Student: The site centres on a helical lysine of the target, human DnaJ homolog subfamily A member 3, and the binder is an antibody Fv.

Target: GSSGSSGDYYQILGVPRNASQKEIKKAYYQLAKKYHPDTNKDDPKAKEKFSQLAEAYEVLSDEVKRKQYDAYGSGPSSG

Starting design: VH: EVQLQESGPSLVKPSQTLSLTCSVTGDSFFHFYWSWIRKFPGNKLEYMGYILLVFSTDYHPSLKSRISITRDTSKNQHYLQLSSVTTEDTATYYCANLFIPYWGEGTLVTVSA VL: DIVLTQSPATLSVTPGDSVSLSCRASQSIDGVVHWYQQKSHESPRLLIKYGDERASGIPSRFSGSGSGTDFTLSINSVETEDFGMYFCQQDFEIPHTFGGGTKLEIK

Structure prediction before any mutation:
Amino acid sequence: GSSGSSGDYYQILGVPRNASQKEIKKAYYQLAKKYHPDTNKDDPKAKEKFSQLAEAYEVLSDEVKRKQYDAYGSGPSSG
Amino acid sequence: EVQLQESGPSLVKPSQTLSLTCSVTGDSFFHFYWSWIRKFPGNKLEYMGYILLVFSTDYHPSLKSRISITRDTSKNQHYLQLSSVTTEDTATYYCANLFIPYWGEGTLVTVSA
Amino acid sequence: DIVLTQSPATLSVTPGDSVSLSCRASQSIDGVVHWYQQKSHESPRLLIKYGDERASGIPSRFSGSGSGTDFTLSINSVETEDFGMYFCQQDFEIPHTFGGGTKLEIK
Repeated sequence: GSSGSSGDYYQILGVPRNASQKEIKKAYYQLAKKYHPDTNKDDPKAKEKFSQLAEAYEVLSDEVKRKQYDAYGSGPSSG
Repeated sequence: EVQLQESGPSLVKPSQTLSLTCSVTGDSFFHFYWSWIRKFPGNKLEYMGYILLVFSTDYHPSLKSRISITRDTSKNQHYLQLSSVTTEDTATYYCANLFIPYWGEGTLVTVSA
Repeated sequence: DIVLTQSPATLSVTPGDSVSLSCRASQSIDGVVHWYQQKSHESPRLLIKYGDERASGIPSRFSGSGSGTDFTLSINSVETEDFGMYFCQQDFEIPHTFGGGTKLEIK
């Protein structure tokens, strides 16, 4: 992977790299609901997954940030 | 079912800080971003910004210098602070989750000397 | 910022008429447009998401269409409870902007 820590944001959301904004937003909604802390109390793996989802969504759900990510991957070391 | 309720002062003087609270009850989706939207006289809606958990915020560029959106997960509350208000900030303020969606009832805030 | 221009500003109709409300974006928004209804002293109510998907509980007389920069909300056979304000909103990029609204009123 580009960062080597968790895979890229598209993999985290379970969507293809050419996913539409609609697909990204719907995928985030379903995954965030699944890993909601209220339904996964005291589960450190669910908390970690939720944090990864939030990070991926923050970047991919805004088209400007997404374009920057696509140009540099998950860790733009040159930027 | 999620319910959102805004609370705070209905009247704020110019140059003061407007502080509003959004209380969330029911099935909490604090995984999703929570937004503040305001409706001006004349029916114009403005998206002010959001908080996605407590990890990140993003604000309307015109408000960046004077807006703060924060959260207290132990209370299931989100907060809006808007500093240095003027009469141009008179509006009905809504908290919302735009994915489901859920909207609060809105609270009218008047900025007047 | 992406500007959403709604037209007409006001639409006066008789119950039973069929109407179309326009929302034009200043750039292509990949269909990430949502339509809301707002009646006096009420919160906005989502009608259509992503250009053409009816939200849960919304009557079939409401439909959405369009692509690129041009989007339409259609109401087939307007009912008396449909009068009020209608807003489009884009969720394609921050800041998420709203159109100026169309007021649907009784003729």

What surrounds that lysine?

Tutor: Lys25 is met by light-chain Val32, Tyr50 and Asp91 and heavy-chain Phe99. Nearby, light-chain Glu53 forms salt bridges with Lys22 and Lys26. Numbering runs sequentially along each chain, and residues without a chain label are the target's. Every structure and effect here is predicted, and none is measured.

Student: Rate light-chain Val32→Leu as positive, negative or null for affinity.

Tutor: Strongly negative, the prediction says. Valine rests against Gln21 and Lys25, whereas the leucine variant finds no reliable placement. The longer side chain may not fit.

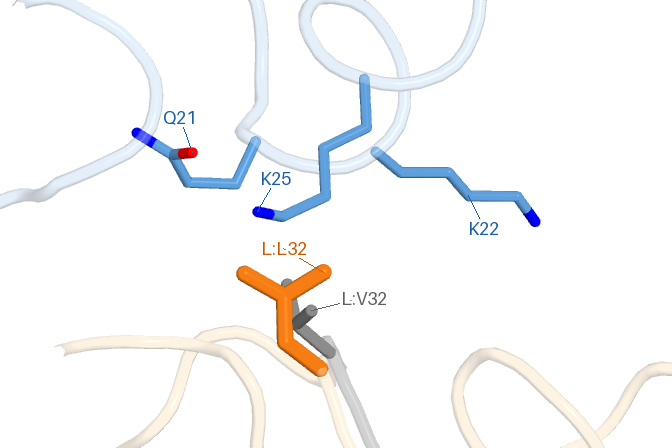
Light-chain Val32→Leu beside Gln21, Lys22 and Lys25, with the old side chain gray, the new one orange and target residues blue. In every panel, a dashed line is a polar contact in that particular model; some don't hold up in repeat predictions, and the text doesn't count them.

Student: With heavy-chain Phe29→Ile + Tyr33→Gln + Tyr50→Gly + Phe99→Tyr, is binding tightened or loosened?

Tutor: Much loosened, as modelled, with no dependable arrangement. Heavy-chain Tyr33 and Phe99 both lay against Tyr57, so disturbing them may matter, but no replacement is isolated.

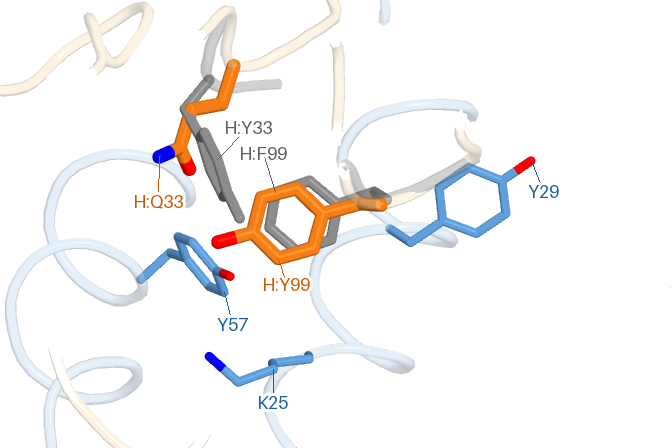
Heavy-chain Phe99→Tyr and Tyr33→Gln, laid onto the earlier pose, near Lys25, Tyr29 and Tyr57.

Student: Would you expect light-chain Phe92→Leu to help engage the target?

Tutor: No, it is predicted to hinder engagement. Leucine keeps the contacts with Gln21 and Glu63 and adds a backbone hydrogen bond to Glu63, so the contacts don't explain the loss.

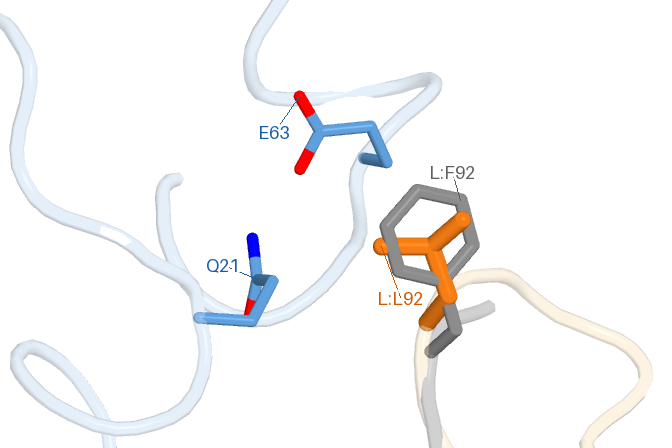
Light-chain Phe92→Leu beside Gln21 and Glu63.

Student: Would light-chain Tyr50→His bind better or worse than the working design?

Tutor: Far worse, by computation. Tyrosine spans Lys22, Lys25 and Lys26; with histidine the complex becomes uncertain. A smaller, more polar ring probably covers the lysines' hydrocarbon stems poorly.

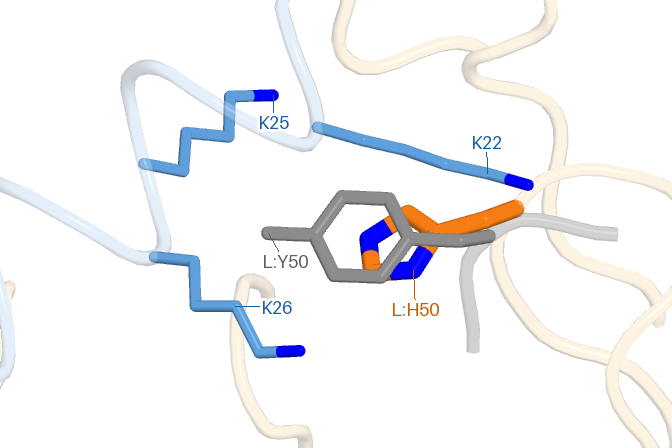
Light-chain Tyr50→His near Lys22, Lys25 and Lys26.

Student: How do you rate heavy-chain Phe29→Ile + His31→Tyr + Phe99→Met + Pro101→Gly?

Tutor: Positive for predicted affinity, and this becomes the working design. Heavy-chain Tyr31 gives up His36 and Pro37, keeps Phe50 and the backbone hydrogen bond to Tyr28, and reaches Lys33. Heavy-chain Met99 trades Lys25 for Tyr28 while retaining Tyr29 and Tyr57; its flexibility may suit those rings. The other two make no lasting contact, and the credit cannot be divided.

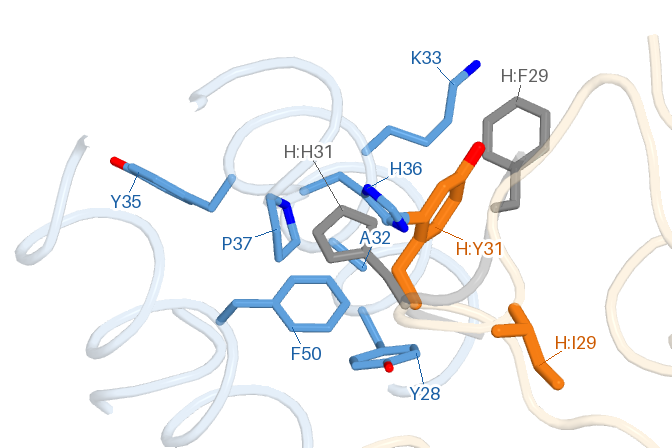
Heavy-chain His31→Tyr and Phe29→Ile near Tyr28, Lys33, His36 and Phe50.

Student: Does heavy-chain Phe30→Tyr + Ile100→Ala, with light-chain Val32→Ile + Phe92→Leu, tighten or loosen binding?

Tutor: It loosens predicted binding greatly, leaving no trustworthy placement. Heavy-chain Phe30 touched His36, and heavy-chain Ile100 touched Tyr29. Extra bulk against Lys25 is one suspect, and the light-chain leucine already cost something alone.

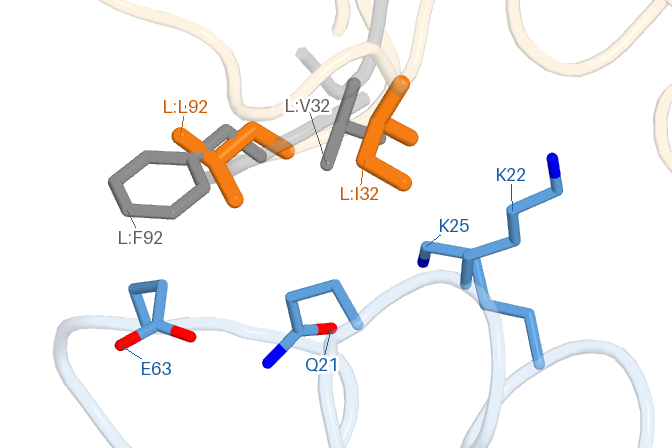
Light-chain Phe92→Leu and Val32→Ile near Gln21, Lys25 and Glu63.

Student: Should heavy-chain Ser28→Leu + Tyr31→Phe + Leu53→Phe, with light-chain Tyr50→Gln, help?

Tutor: No, it is expected to hinder. Light-chain Gln50 gains a backbone hydrogen bond to Lys22 but abandons Lys25 and Lys26, and light-chain Glu53 loses its Lys22 salt bridge. Heavy-chain Phe31 loses the Tyr28 hydrogen bond, while heavy-chain Phe53 leaves Phe50 for Ser51 and Ala54. Any of these could contribute.

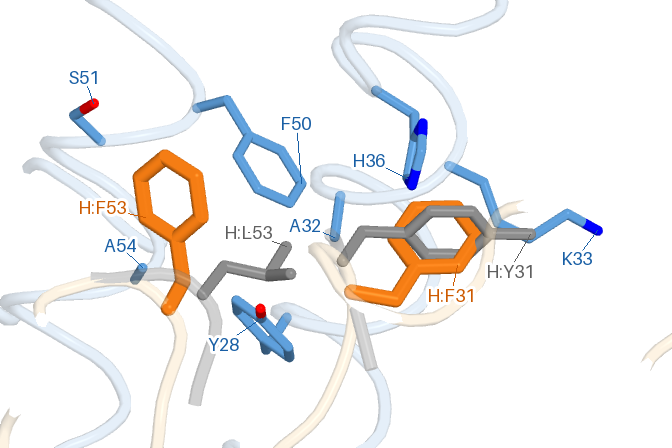
Heavy-chain Tyr31→Phe and Leu53→Phe near Tyr28, His36, Phe50 and Ala54.

Student: Is heavy-chain Ser28→Lys + Leu53→Met, with light-chain Tyr50→Trp + Asp91→Glu, better or worse?

Tutor: Worse, as modelled. Light-chain Trp50 covers the lysines and reaches Tyr29, but the binder shifts. Light-chain Glu91 leaves Lys25 for Tyr29, and the Lys22 salt bridge disappears. The larger side chains may push the light chain out of position.

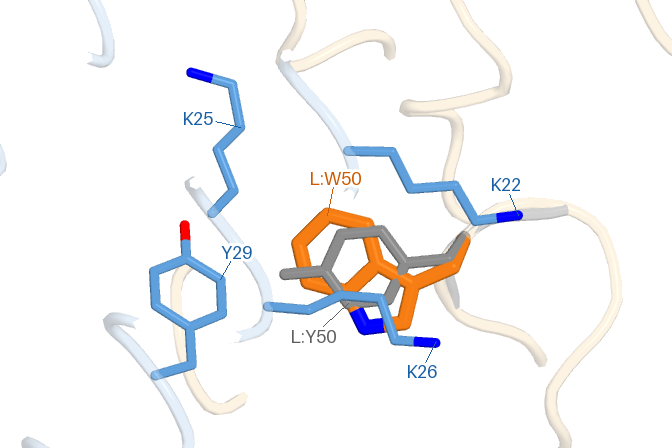
Light-chain Tyr50→Trp near Lys22, Lys25, Lys26 and Tyr29, with the old binder laid onto the new pose.

Student: Rate light-chain Val32→Leu on the present working design.

Tutor: Strongly negative in the prediction. Valine still lies against Lys25, and leucine again leaves the placement unresolved, which suggests a tight space in both backgrounds.

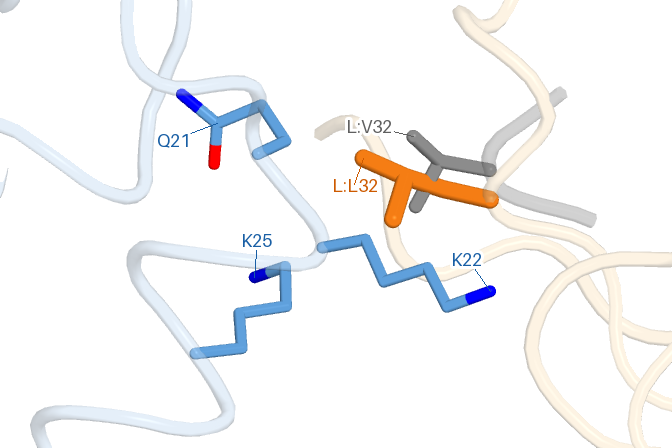
Light-chain Val32→Leu near Gln21, Lys22 and Lys25.

Student: With heavy-chain Leu53→Val, is binding tightened or loosened?

Tutor: Seemingly neither, by computation, so leucine stays. Both touch Phe50, which apparently accepts either aliphatic side chain.

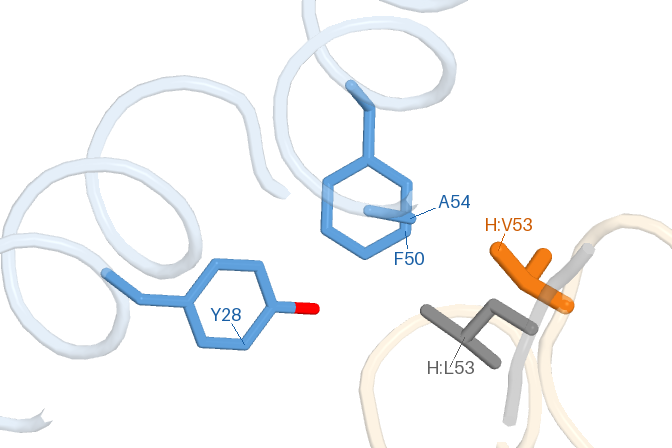
Heavy-chain Leu53→Val near Tyr28, Phe50 and Ala54.

Student: Would you expect heavy-chain Leu52→Gly to help?

Tutor: Yes, it is predicted to help, and it joins the working design. Leucine pressed against Glu58, which glycine only grazes. Heavy-chain Tyr33 now lies against Tyr28 and hydrogen-bonds to both Tyr28 and Glu58, though heavy-chain Met99 loses Tyr29. Removing the side chain probably lets a better polar partner reach the glutamate.

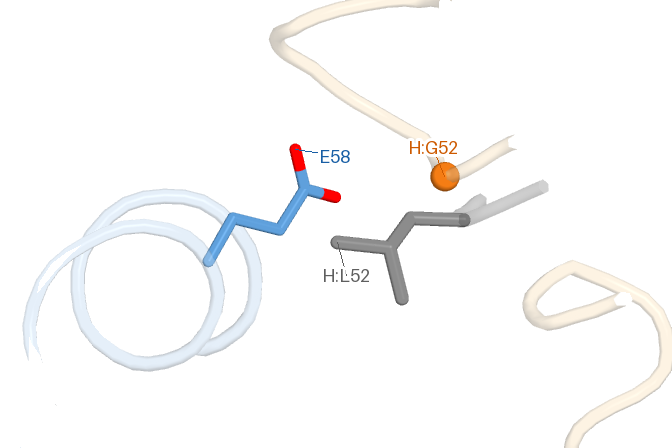
Heavy-chain Leu52→Gly beside Glu58.

Student: Would light-chain Asp91→Glu bind better or worse?

Tutor: Worse, the prediction says. Both acids touch Lys25 and make a backbone hydrogen bond with it, and an unfavorable approach of heavy-chain Asp58 to Asp62 even disappears. The contacts leave this loss unexplained.

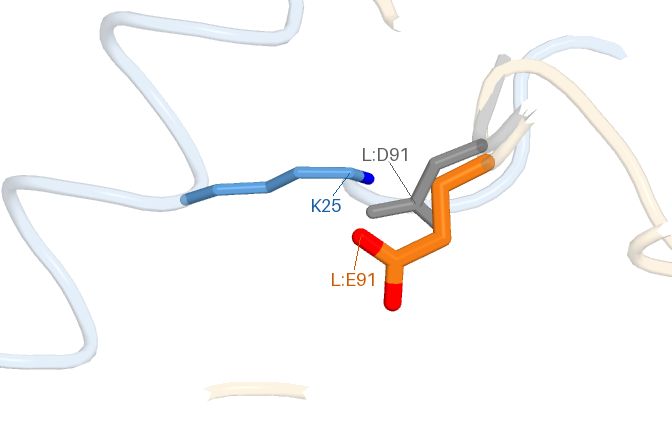
Light-chain Asp91→Glu beside Lys25.

Student: Rate heavy-chain Ile29→Val + Phe55→Lys + Ile100→Ser, with light-chain Phe92→Asp.

Tutor: Strongly negative as computed, with no credible placement. Heavy-chain Phe55 covered Glu55, Glu58 and Val59, and heavy-chain Ile29 met Lys33 and His36. Light-chain Asp92 would bring negative charge beside Glu63. Repulsion and lost nonpolar surface are both plausible causes.

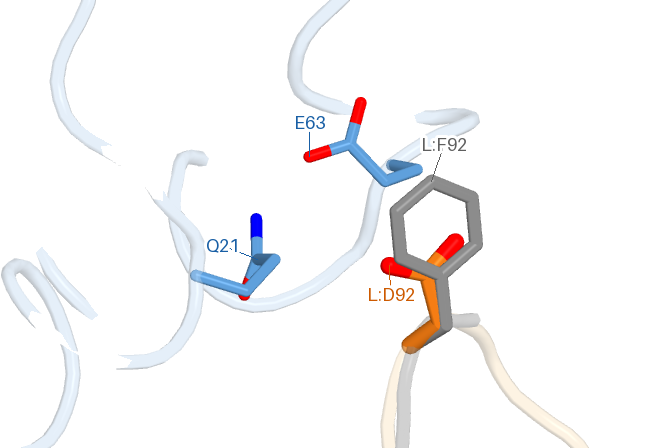
Light-chain Phe92→Asp near Gln21 and Glu63.

Student: Does light-chain Ile94→Lys tighten or loosen binding?

Tutor: It loosens it, by the look of the prediction. Lysine keeps isoleucine's contact and backbone hydrogen bond with Asp62 but forms no salt bridge. Meanwhile, heavy-chain Tyr33 loses its Tyr28 hydrogen bond and its close fit against Glu58, so the cost may arise there.

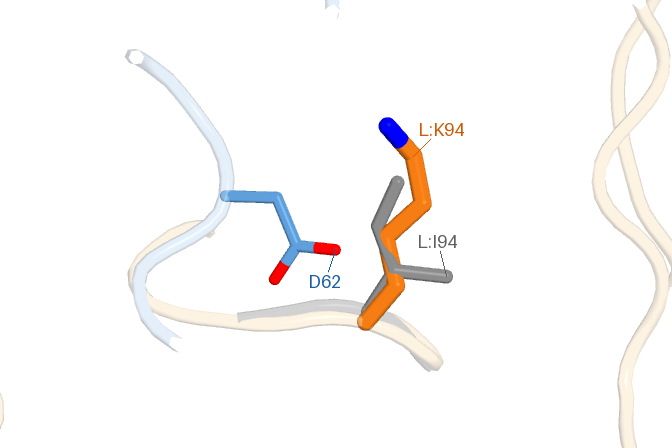
Light-chain Ile94→Lys beside Asp62.

Student: Should heavy-chain Ile29→Ser + Thr57→Ile, with light-chain Asp30→Ser + Tyr50→Arg, help?

Tutor: No, it is expected to hinder severely, and the complex is left uncertain. Light-chain Arg50 would put positive charge among the lysines, and light-chain Asp30 had hydrogen-bonded to the Gln21 backbone. Repulsion is plausible, though not isolated.

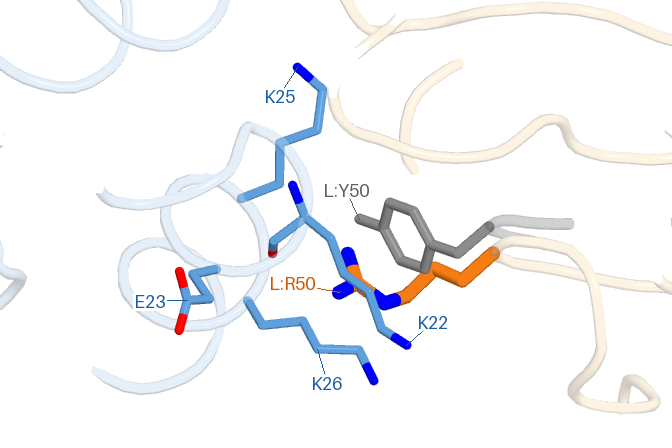
Light-chain Tyr50→Arg, laid onto the earlier pose, near Lys22, Lys25 and Lys26.

Student: Is heavy-chain Leu53→Val + Phe55→Gly + Ile100→Gln, with light-chain Phe92→Leu, better or worse?

Tutor: Worse, as modelled. Heavy-chain Gly55 gives up Glu55, Glu58 and Val59, heavy-chain Val53 lacks leucine's backbone hydrogen bond to Glu58, and heavy-chain Tyr33 loses its bond to Tyr28. New contacts with His36, Pro37 and Lys47 apparently don't compensate, and the light-chain leucine may share the blame.

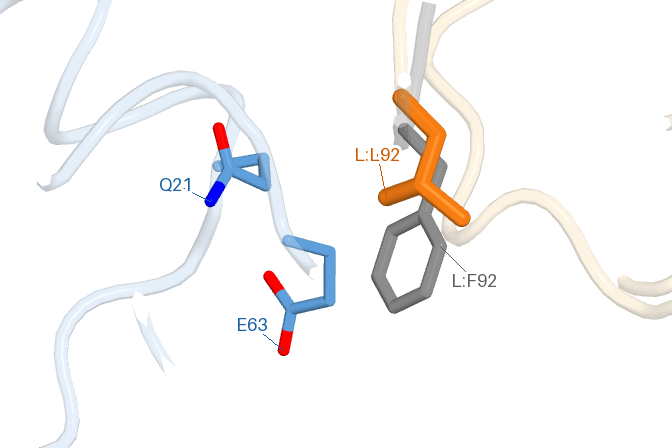
Light-chain Phe92→Leu beside Gln21 and Glu63.

Student: Which design comes out best overall?

Tutor: The one carrying heavy-chain Phe29→Ile + His31→Tyr + Leu52→Gly + Phe99→Met + Pro101→Gly, with the light chain unchanged. It is predicted to bind far better than the start, and its interface is modelled with confidence.

Final design: VH: EVQLQESGPSLVKPSQTLSLTCSVTGDSIFYFYWSWIRKFPGNKLEYMGYIGLVFSTDYHPSLKSRISITRDTSKNQHYLQLSSVTTEDTATYYCANLMIGYWGEGTLVTVSA VL: DIVLTQSPATLSVTPGDSVSLSCRASQSIDGVVHWYQQKSHESPRLLIKYGDERASGIPSRFSGSGSGTDFTLSINSVETEDFGMYFCQQDFEIPHTFGGGTKLEIK

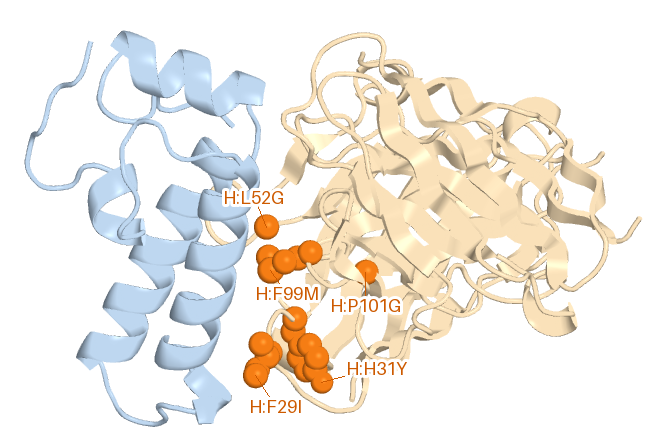
The whole final complex, with the target pale blue, the binder pale orange and side chains that differ from the start as orange spheres.

Student: What does this target want from a binder?

Tutor: At Lys22, Lys25 and Lys26, the predictions favor light-chain Tyr50 across the stems, compact Val32, short acidic Asp91, and Glu53 for salt bridges. Farther along the light chain, they favor aromatic Phe92 at Gln21 and Glu63, and nonpolar Ile94 at Asp62.

In the heavy chain, they favor Tyr33 hydrogen-bonding to the target's Tyr28 and Glu58, with glycine at position 52 apparently making room. Nonpolar heavy-chain residues complete the surface: Met99 against Tyr28 and Tyr57, Leu53 against Phe50, and Phe55 over Glu55, Glu58 and Val59.

They argue against enlarging light-chain positions 32 and 91, and against assuming that a nearby opposite charge will form a salt bridge. Less certainly, because those replacements came in groups, they also disfavor positive charge facing the lysines, negative charge beside Glu63, and removing the ring of heavy-chain Phe55.